# Designing a minibinder against a carboxymuconolactone decarboxylase family protein

The target is a carboxymuconolactone decarboxylase family protein from Nevskiaceae.

Target sequence: MSRYDRKKGVEVFNEVYCGKVPLPAEEGQSPFLDYMLETLFGTLWADETLSIRDRRLLLIGAIAAQGDPTTLTIQLRSALLRGELTPAQLDAVAVFLTQYVGYPKGSQLFTVCNSVKAEAPQK

Starting binder: GNYLEEFQASDDPEEKMEILKAAIEETRQAKADHPDSAEIKELANQLLNFLYNFYFGIFFAGSAGLDGPGIDEQVEEAKEIAQELRDAANQ

Structure prediction before any mutation:
Amino acid sequence: MSRYDRKKGVEVFNEVYCGKVPLPAEEGQSPFLDYMLETLFGTLWADETLSIRDRRLLLIGAIAAQGDPTTLTIQLRSALLRGELTPAQLDAVAVFLTQYVGYPKGSQLFTVCNSVKAEAPQK
Amino acid sequence: GNYLEEFQASDDPEEKMEILKAAIEETRQAKADHPDSAEIKELANQLLNFLYNFYFGIFFAGSAGLDGPGIDEQVEEAKEIAQELRDAANQ
């Protein structure tokens, strides 16, 4: 049996992103996505040494330093929908990370936090 | 529909992702609706490859995922394949 399991990767991916992201149903449609599902999700995200929440927090920090609101929105929306972070914790993340990434990127993170908090509770 | 025209017309990466998601779903449905057509299967698979690349480019890299070299040419090629798929499905 393969050490890397695409089916497991799909299950974990859908857990991490709340089932809202389209994935190829068939292996072979996209080798790039097949490797992503087998390794990043089926092995690394599935590894419970760090929880999904802990890995999400690491990822939010990394993305905040790069400063893209679309990729921040994807993670912060998922964190709220899964109950990994409360609205108050989103505020705390923005305040804390601003001290390390600076106010231009930290203000962008803060704006995204406010935007996702203002969305309907579930979709 | 004309999802690739809507995709090009949008200035909002999140809106672009929703348009691409709808295009992916429609293309998968066209393939499922014509299980015995090798032409439709091949065209749909080619289009899906472009659509997933555009979607996950934005998913991983945000707005920068649409700034790669040759993106405009890839979108035009995807539009041609989408038209061929529509023509094949109407035969």

All structures here, and the effects of all substitutions, are computed rather than measured.

1. With the starting binder as the baseline, what do Arg28Phe, Asn45Asp, Phe56His and Phe60Ala do? Arg28 and Asn45 hydrogen-bond to target Leu23 and Gln29, while the phenylalanines cover target Phe13, Val21, Phe32, Leu33 and Met36. Computed binding goes down sharply, and no reliable complex emerges. Stripping nonpolar bulk from that greasy patch is a plausible cause.

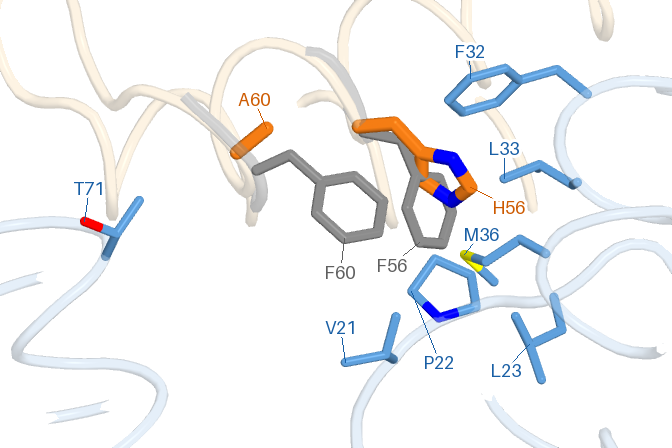
Phe56His and Phe60Ala on the baseline pose near target Val21, Phe32, Leu33 and Met36, with old side chains gray, new ones orange and target residues blue. Dashes in these pictures mark polar contacts in a single prediction; a bond that most other predictions lack is treated as absent in the text.

2. How does a mutant with Ile24Met, Tyr52Gln, Phe59His and Ser63Gln fare? Ile24 touches target Pro22; Tyr52 spans Pro22, Leu23, Pro24, Gln29 and Leu33; Phe59 meets Phe13, Tyr17, Val21 and Ile74; and Ser63 hydrogen-bonds to Asp68. It is expected to be a much weaker binder. Gln52 keeps only target Pro24 and Leu33, and His59 gains a hydrogen bond to Tyr17 but loses Phe13. Polar replacements seem to cover this surface poorly.

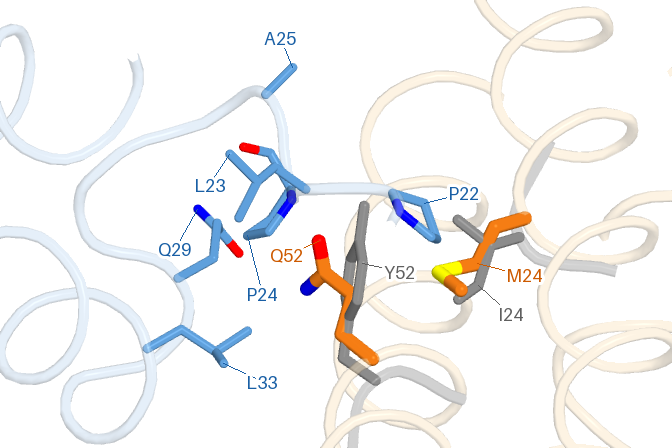
Tyr52Gln and Ile24Met beside target Pro22, Leu23, Pro24 and Leu33.

3. What follows from Lys21Ala and Asn45Arg? Lys21 rests on target Pro22 and hydrogen-bonds to the Lys20 backbone, while Asn45 bonds to target Gln29 through its own backbone. Computed binding hardly changes. Arg45 keeps that bond and Ala21 still touches target Pro22. The hydrogen bonds from binder positions 21, 28 and 63 vanish, suggesting they contribute little.

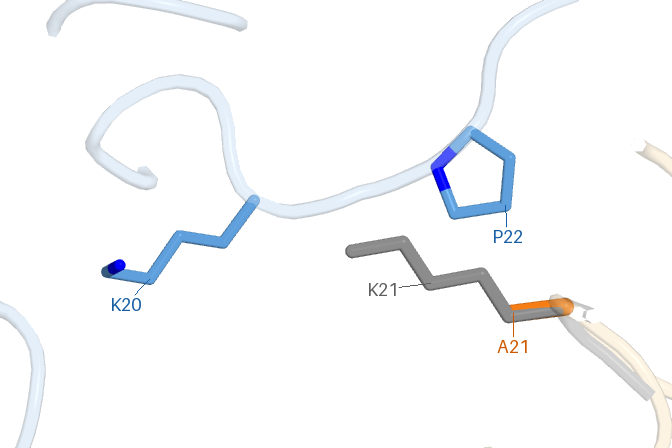
Lys21Ala beside target Lys20 and Pro22.

4. What happens with Leu48Phe, Phe56Met, Phe60Tyr and Gly62Gln? Leu48 grazes target Gln29, Gly62 lies near Asp68, Thr70 and Thr71, and the phenylalanines sit on the greasy patch. Computed binding goes far down, leaving the placement uncertain. Losing one ring and adding a hydroxyl to the other may spoil the fit, as may crowding at 48 or 62.

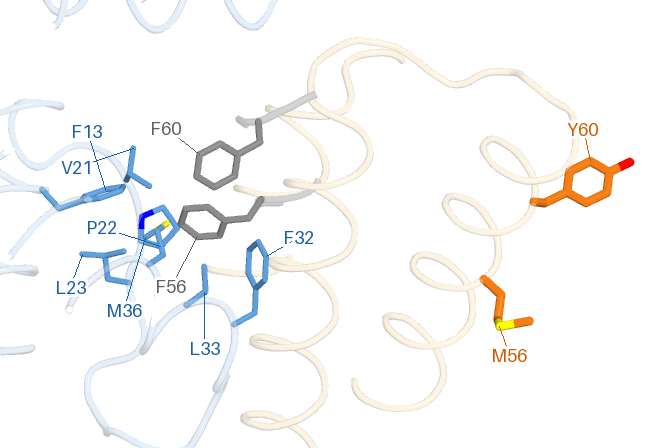
Phe56Met and Phe60Tyr on the baseline pose near target Phe13, Phe32, Leu33 and Met36.

5. How do Phe56Tyr, Ser63Pro, Val75Ile and Glu84Gln compare with the baseline? Phe56 contacts target Phe13, Val21 and Leu33, Ser63 bonds to Asp68, and the other two lie off the interface in helix 4. This mutant is expected to be a weaker binder. Tyr56 adds target Met36 and a hydrogen bond to the Pro22 backbone, while Pro63 cannot bond to Asp68. These mixed changes identify no clear cause.

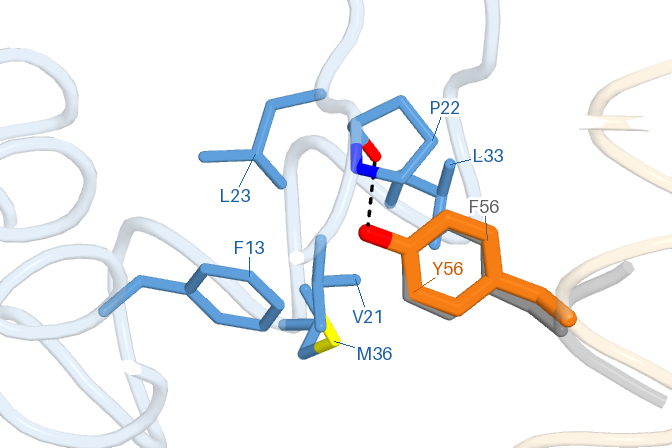
Phe56Tyr among target Phe13, Val21, Pro22, Leu33 and Met36.

6. What is the effect of Pro13Gln, Lys21Met, Leu48Ile and Phe59Trp? The first three lie by target Thr70, Pro22 and Gln29 respectively, and Phe59 sits among Phe13, Tyr17, Val21 and Ile74. Computed binding goes down steeply. Trp59 misses target Phe13, and binder Ile24, Arg28 and Asn45 lose their contacts as others form elsewhere. The larger ring may shift the whole binder.

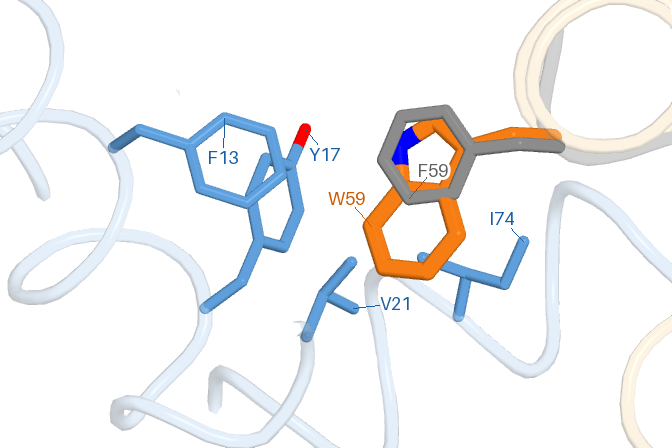
Phe59Trp among target Phe13, Tyr17, Val21 and Ile74.

7. What about Asn45Arg with Phe56Tyr? Asn45 bonds to target Gln29, and Phe56 lies against Phe13, Val21 and Leu33. A much weaker binder is expected, with no dependable pose. Each substitution has appeared in a mutant that did dock, so neither obviously explains the collapse.

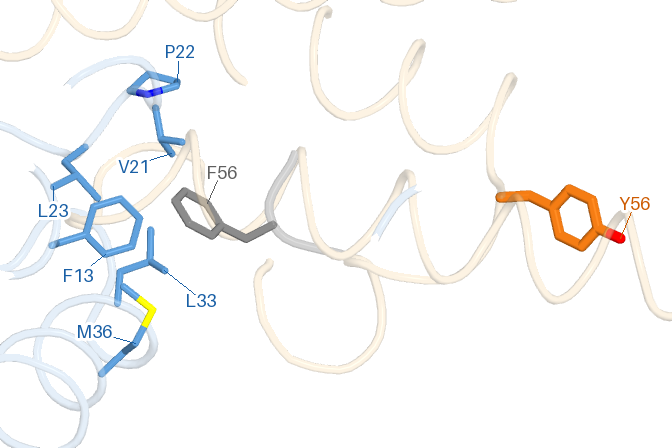
Phe56Tyr on the baseline pose near target Phe13, Val21, Pro22 and Leu33.

8. Where do Lys21Asp, Leu48Asn, Tyr52Val and Ala61Lys lead? Lys21 and Tyr52 hold the target loop around Pro22, Leu48 brushes target Gln29, and Ala61 is near Asp68 and Thr71. Computed binding goes down heavily, and the binder finds no settled position. Valine is probably too short to replace tyrosine's broad contact, though the other substitutions may contribute.

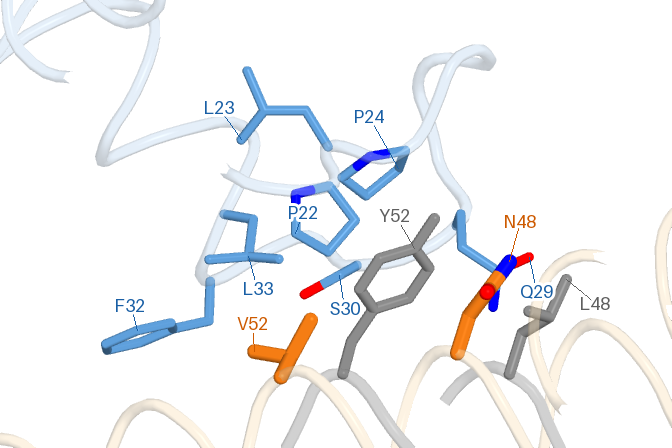
Tyr52Val and Leu48Asn on the baseline pose near target Pro22, Pro24, Gln29 and Leu33.

9. What comes of Arg28Glu and Ser63Pro? Arg28 hydrogen-bonds to the target's Leu23 backbone, and Ser63 to its Asp68. Computed binding stays about level. Glu28 has no lasting contact, and Pro63 only skims target Asp68 and Thr70. These peripheral hydrogen bonds again look dispensable.

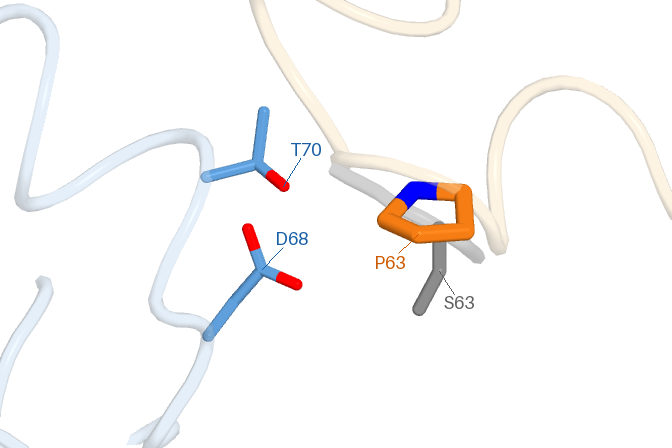
Ser63Pro beside target Asp68 and Thr70.

10. How do Glu14Leu, Arg28Glu, Asn45Arg and Phe56Tyr behave together? Glu14, in helix 2, hydrogen-bonds to target Thr73 and forms a salt bridge with Arg77; the others contact target Leu23, Gln29 and the greasy patch respectively. Computed binding goes up, and this mutant becomes the baseline with all four substitutions. Leu14 lies against target Thr70 and Thr73, and Tyr56 bonds to the Pro22 backbone. Leucine on threonine methyl groups may be worth more than an exposed salt bridge. No substitution is isolated, however, and the same Arg45 and Tyr56 did badly in mutant 7, so context matters.

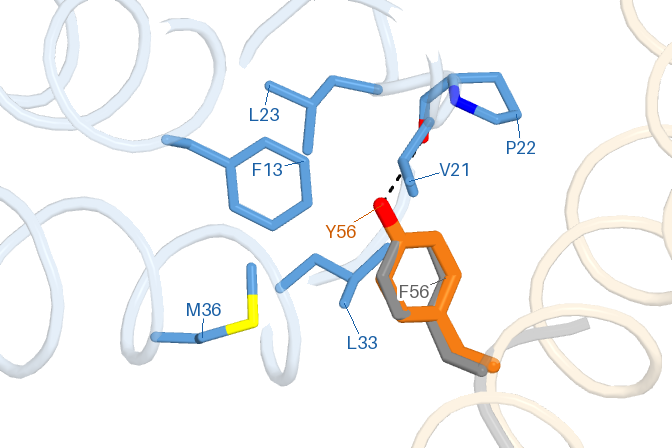
Phe56Tyr beside target Phe13, Val21, Pro22 and Leu33.

11. What do Arg45Glu and Tyr56Leu do? Arg45 bonds to target Gln29, while Tyr56 touches Phe13, Val21 and Leu33 and bonds to Pro22. The mutant is expected to be a far weaker binder. Glu45 loses contact, and Leu56 touches only target Phe32. Leucine apparently lacks the ring's reach.

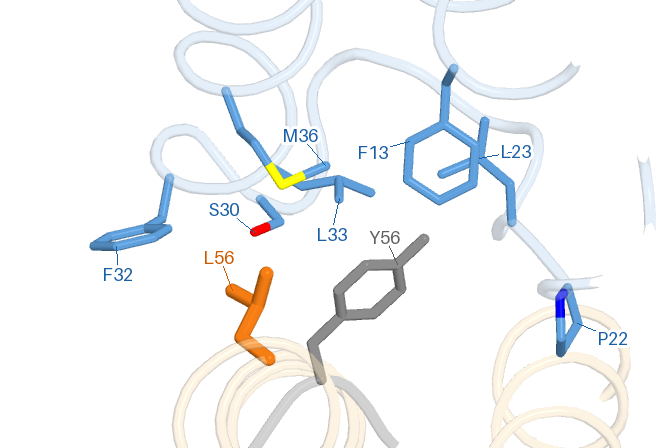
Tyr56Leu near target Phe13, Pro22, Phe32 and Leu33.

12. How does the pair Glu28Pro and Phe59Leu fare? Glu28 just reaches target Ala25, and Phe59 rests on Tyr17, Val21 and Ile74. Computed binding goes down sharply, without a credible complex. Proline could distort helix 2, and leucine could underfill the ring's space.

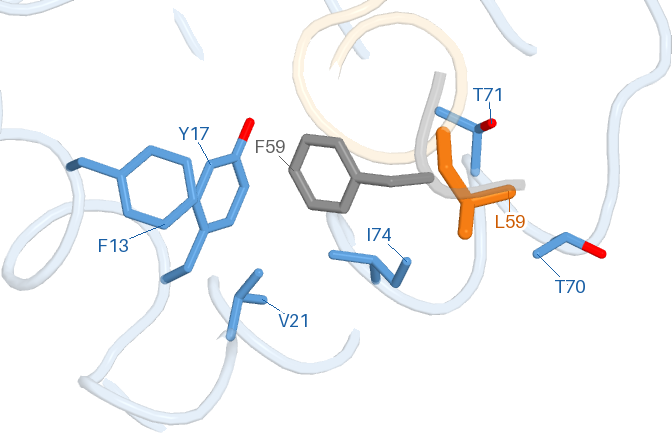
Phe59Leu near target Phe13, Tyr17, Val21 and Ile74.

13. What happens with Leu14Asn and Lys31Val? Leu14 covers target Thr70 and Thr73, and Lys31 forms a salt bridge with target Glu26. Computed binding goes a long way down, and the pose is unresolved. Asparagine gives up nonpolar surface and valine cannot pair with a charge, so either loss could matter.

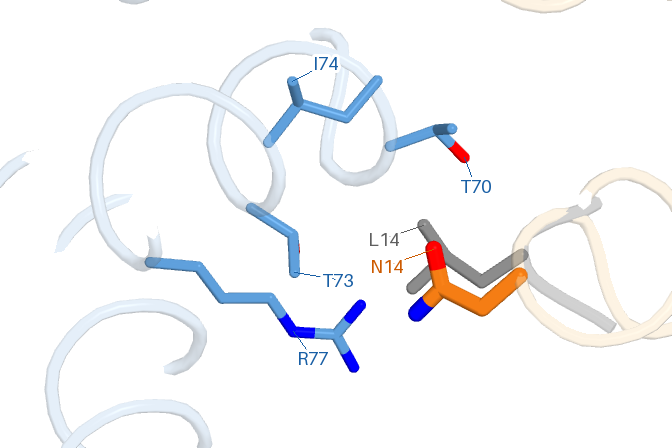
Leu14Asn on the baseline pose near target Thr70, Thr73 and Arg77.

14. And with Glu28Arg and Lys31Leu? Glu28 sits near target Ala25, and Lys31 pairs with target Glu26. This is expected to be a much weaker binder, with no trustworthy placement. Removing Lys31 is common to this mutant and the previous one, which suggests, without proving, that its salt bridge matters.

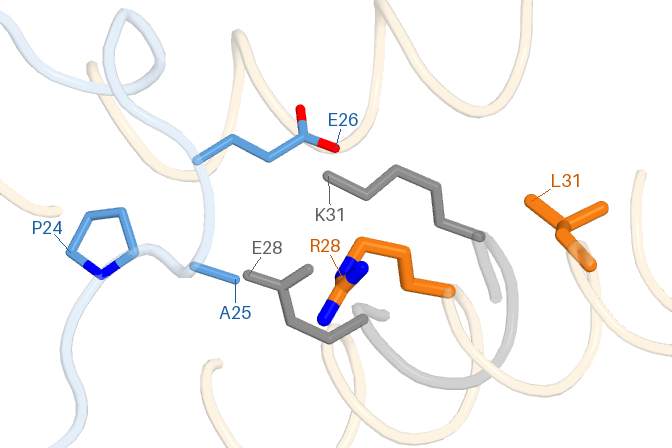
Lys31Leu and Glu28Arg on the baseline pose near target Pro24, Ala25 and Glu26.

15. What results from Lys21Arg, Glu28Gly, Tyr52Leu and Ile58Leu? The first three line the target loop from Lys20 to Ala25, where Tyr52 now also hydrogen-bonds to the Leu23 backbone; Ile58 brushes target Thr70 and Thr71. Computed binding goes down greatly, and docking is uncertain. Leucine lacks tyrosine's ring and hydroxyl, and glycine may loosen helix 2.

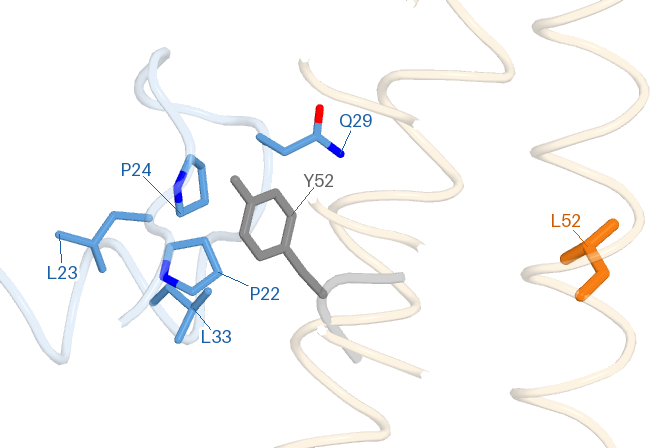
Tyr52Leu on the baseline pose near target Pro22, Leu23, Pro24 and Leu33.

16. What is the effect of Ala38Pro and Gly68Asn? Ala38 lies at the start of helix 3 and Gly68 in a loop, and neither has a lasting target contact. The mutant is expected to be a stronger binder and becomes the baseline, carrying both forward. The new residues also stay off the target, but Glu28 gains a hydrogen bond to the target's Ala25 backbone. Proline suits a helix's first turn and may steady the fold, although the contacts do not establish the cause.

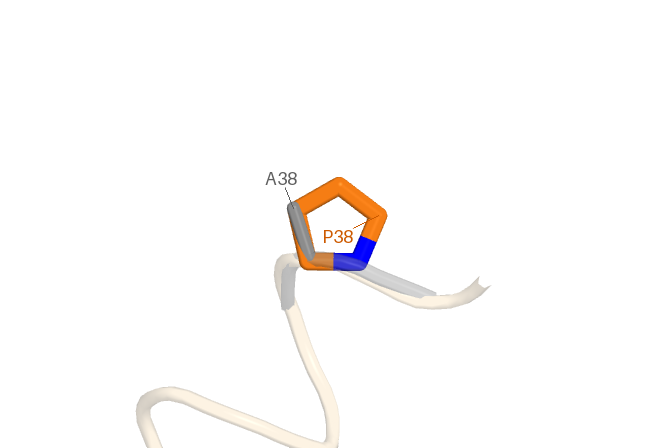
Ala38Pro, with no target residue close enough to draw.

17. How do Arg45Leu, Tyr52Ile, Ile58His and Ala61His compare? Arg45 bonds to target Gln29, Tyr52 spans the Pro22 loop and Leu33, and the other two lie near target Thr71. Computed binding goes down steeply, with no convincing pose. As with valine and leucine at 52, nonpolar character alone may not replace tyrosine; the histidines could also crowd the interface.

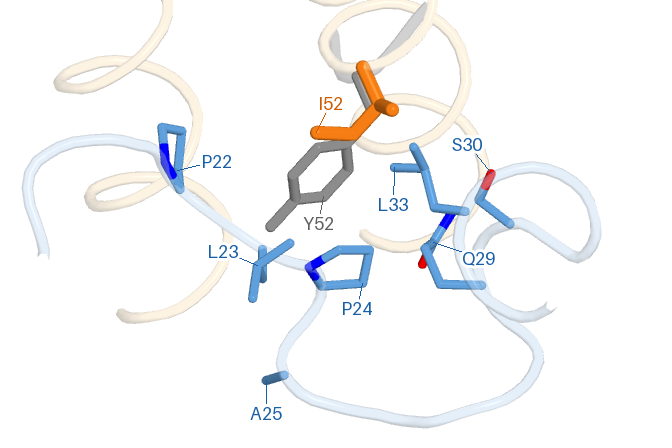
Tyr52Ile on the baseline pose near target Pro22, Leu23, Pro24 and Leu33.

18. What follows from Glu28Arg and Ala61Gly? Glu28 touches target Ala25 and bonds to its backbone, while Ala61 lies close to target Asp68 and Thr71. A far weaker binder is expected. Arg28 has no steady partner, and Gly61 now grazes target Gln66, suggesting that the binder has moved. The lost bond or a floppier end to helix 3 could be responsible.

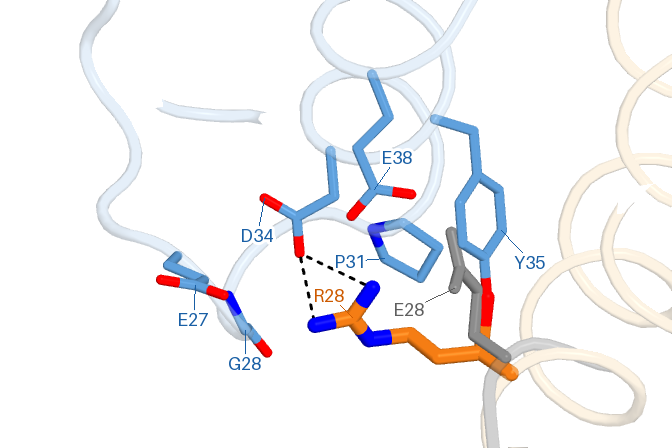
Glu28Arg, with the baseline binder laid onto the mutant's pose, near target Glu27, Asp34, Tyr35 and Glu38.

The best design is mutant 16, which carries Glu14Leu, Arg28Glu, Ala38Pro, Asn45Arg, Phe56Tyr and Gly68Asn. It has a confidently predicted interface and is expected to be a stronger binder than the start.

Final binder: GNYLEEFQASDDPLEKMEILKAAIEETEQAKADHPDSPEIKELARQLLNFLYNFYYGIFFAGSAGLDNPGIDEQVEEAKEIAQELRDAANQ

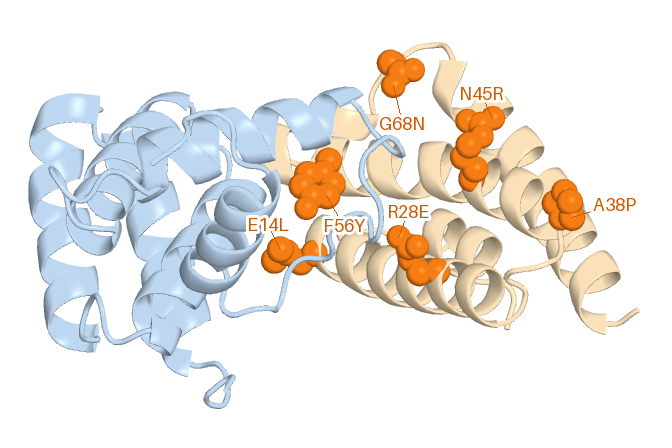
The final complex, with the target pale blue, the binder pale orange and side chains that differ from the start as orange spheres.

The predictions favor an aromatic face on binder helix 3. Tyr52, Tyr55 and Tyr56 cover the target loop around Val21 and Pro22, with hydrogen bonds from 52 and 56 to its backbone. Tyr56 also meets target Phe13, Leu33 and Met36; Phe59 meets Tyr17, Val21 and Ile74; and Phe60 meets Phe32 and Met36. On helix 2, they favor nonpolar Pro13, Leu14 and Met17 against target Thr70, Thr73 and Ile74, with Glu28 at target Ala25 and Lys31 opposite Glu26. The hydrogen bonds of binder Lys21 and Ser63 appear optional.

Because substitutions always came in groups, the warnings are tentative. The predictions disfavor non-tyrosine residues at 52, aliphatic residues or histidine at 56, replacing Phe59 or Phe60, removing the charge at 31, and putting proline or glycine in the middle of helix 2.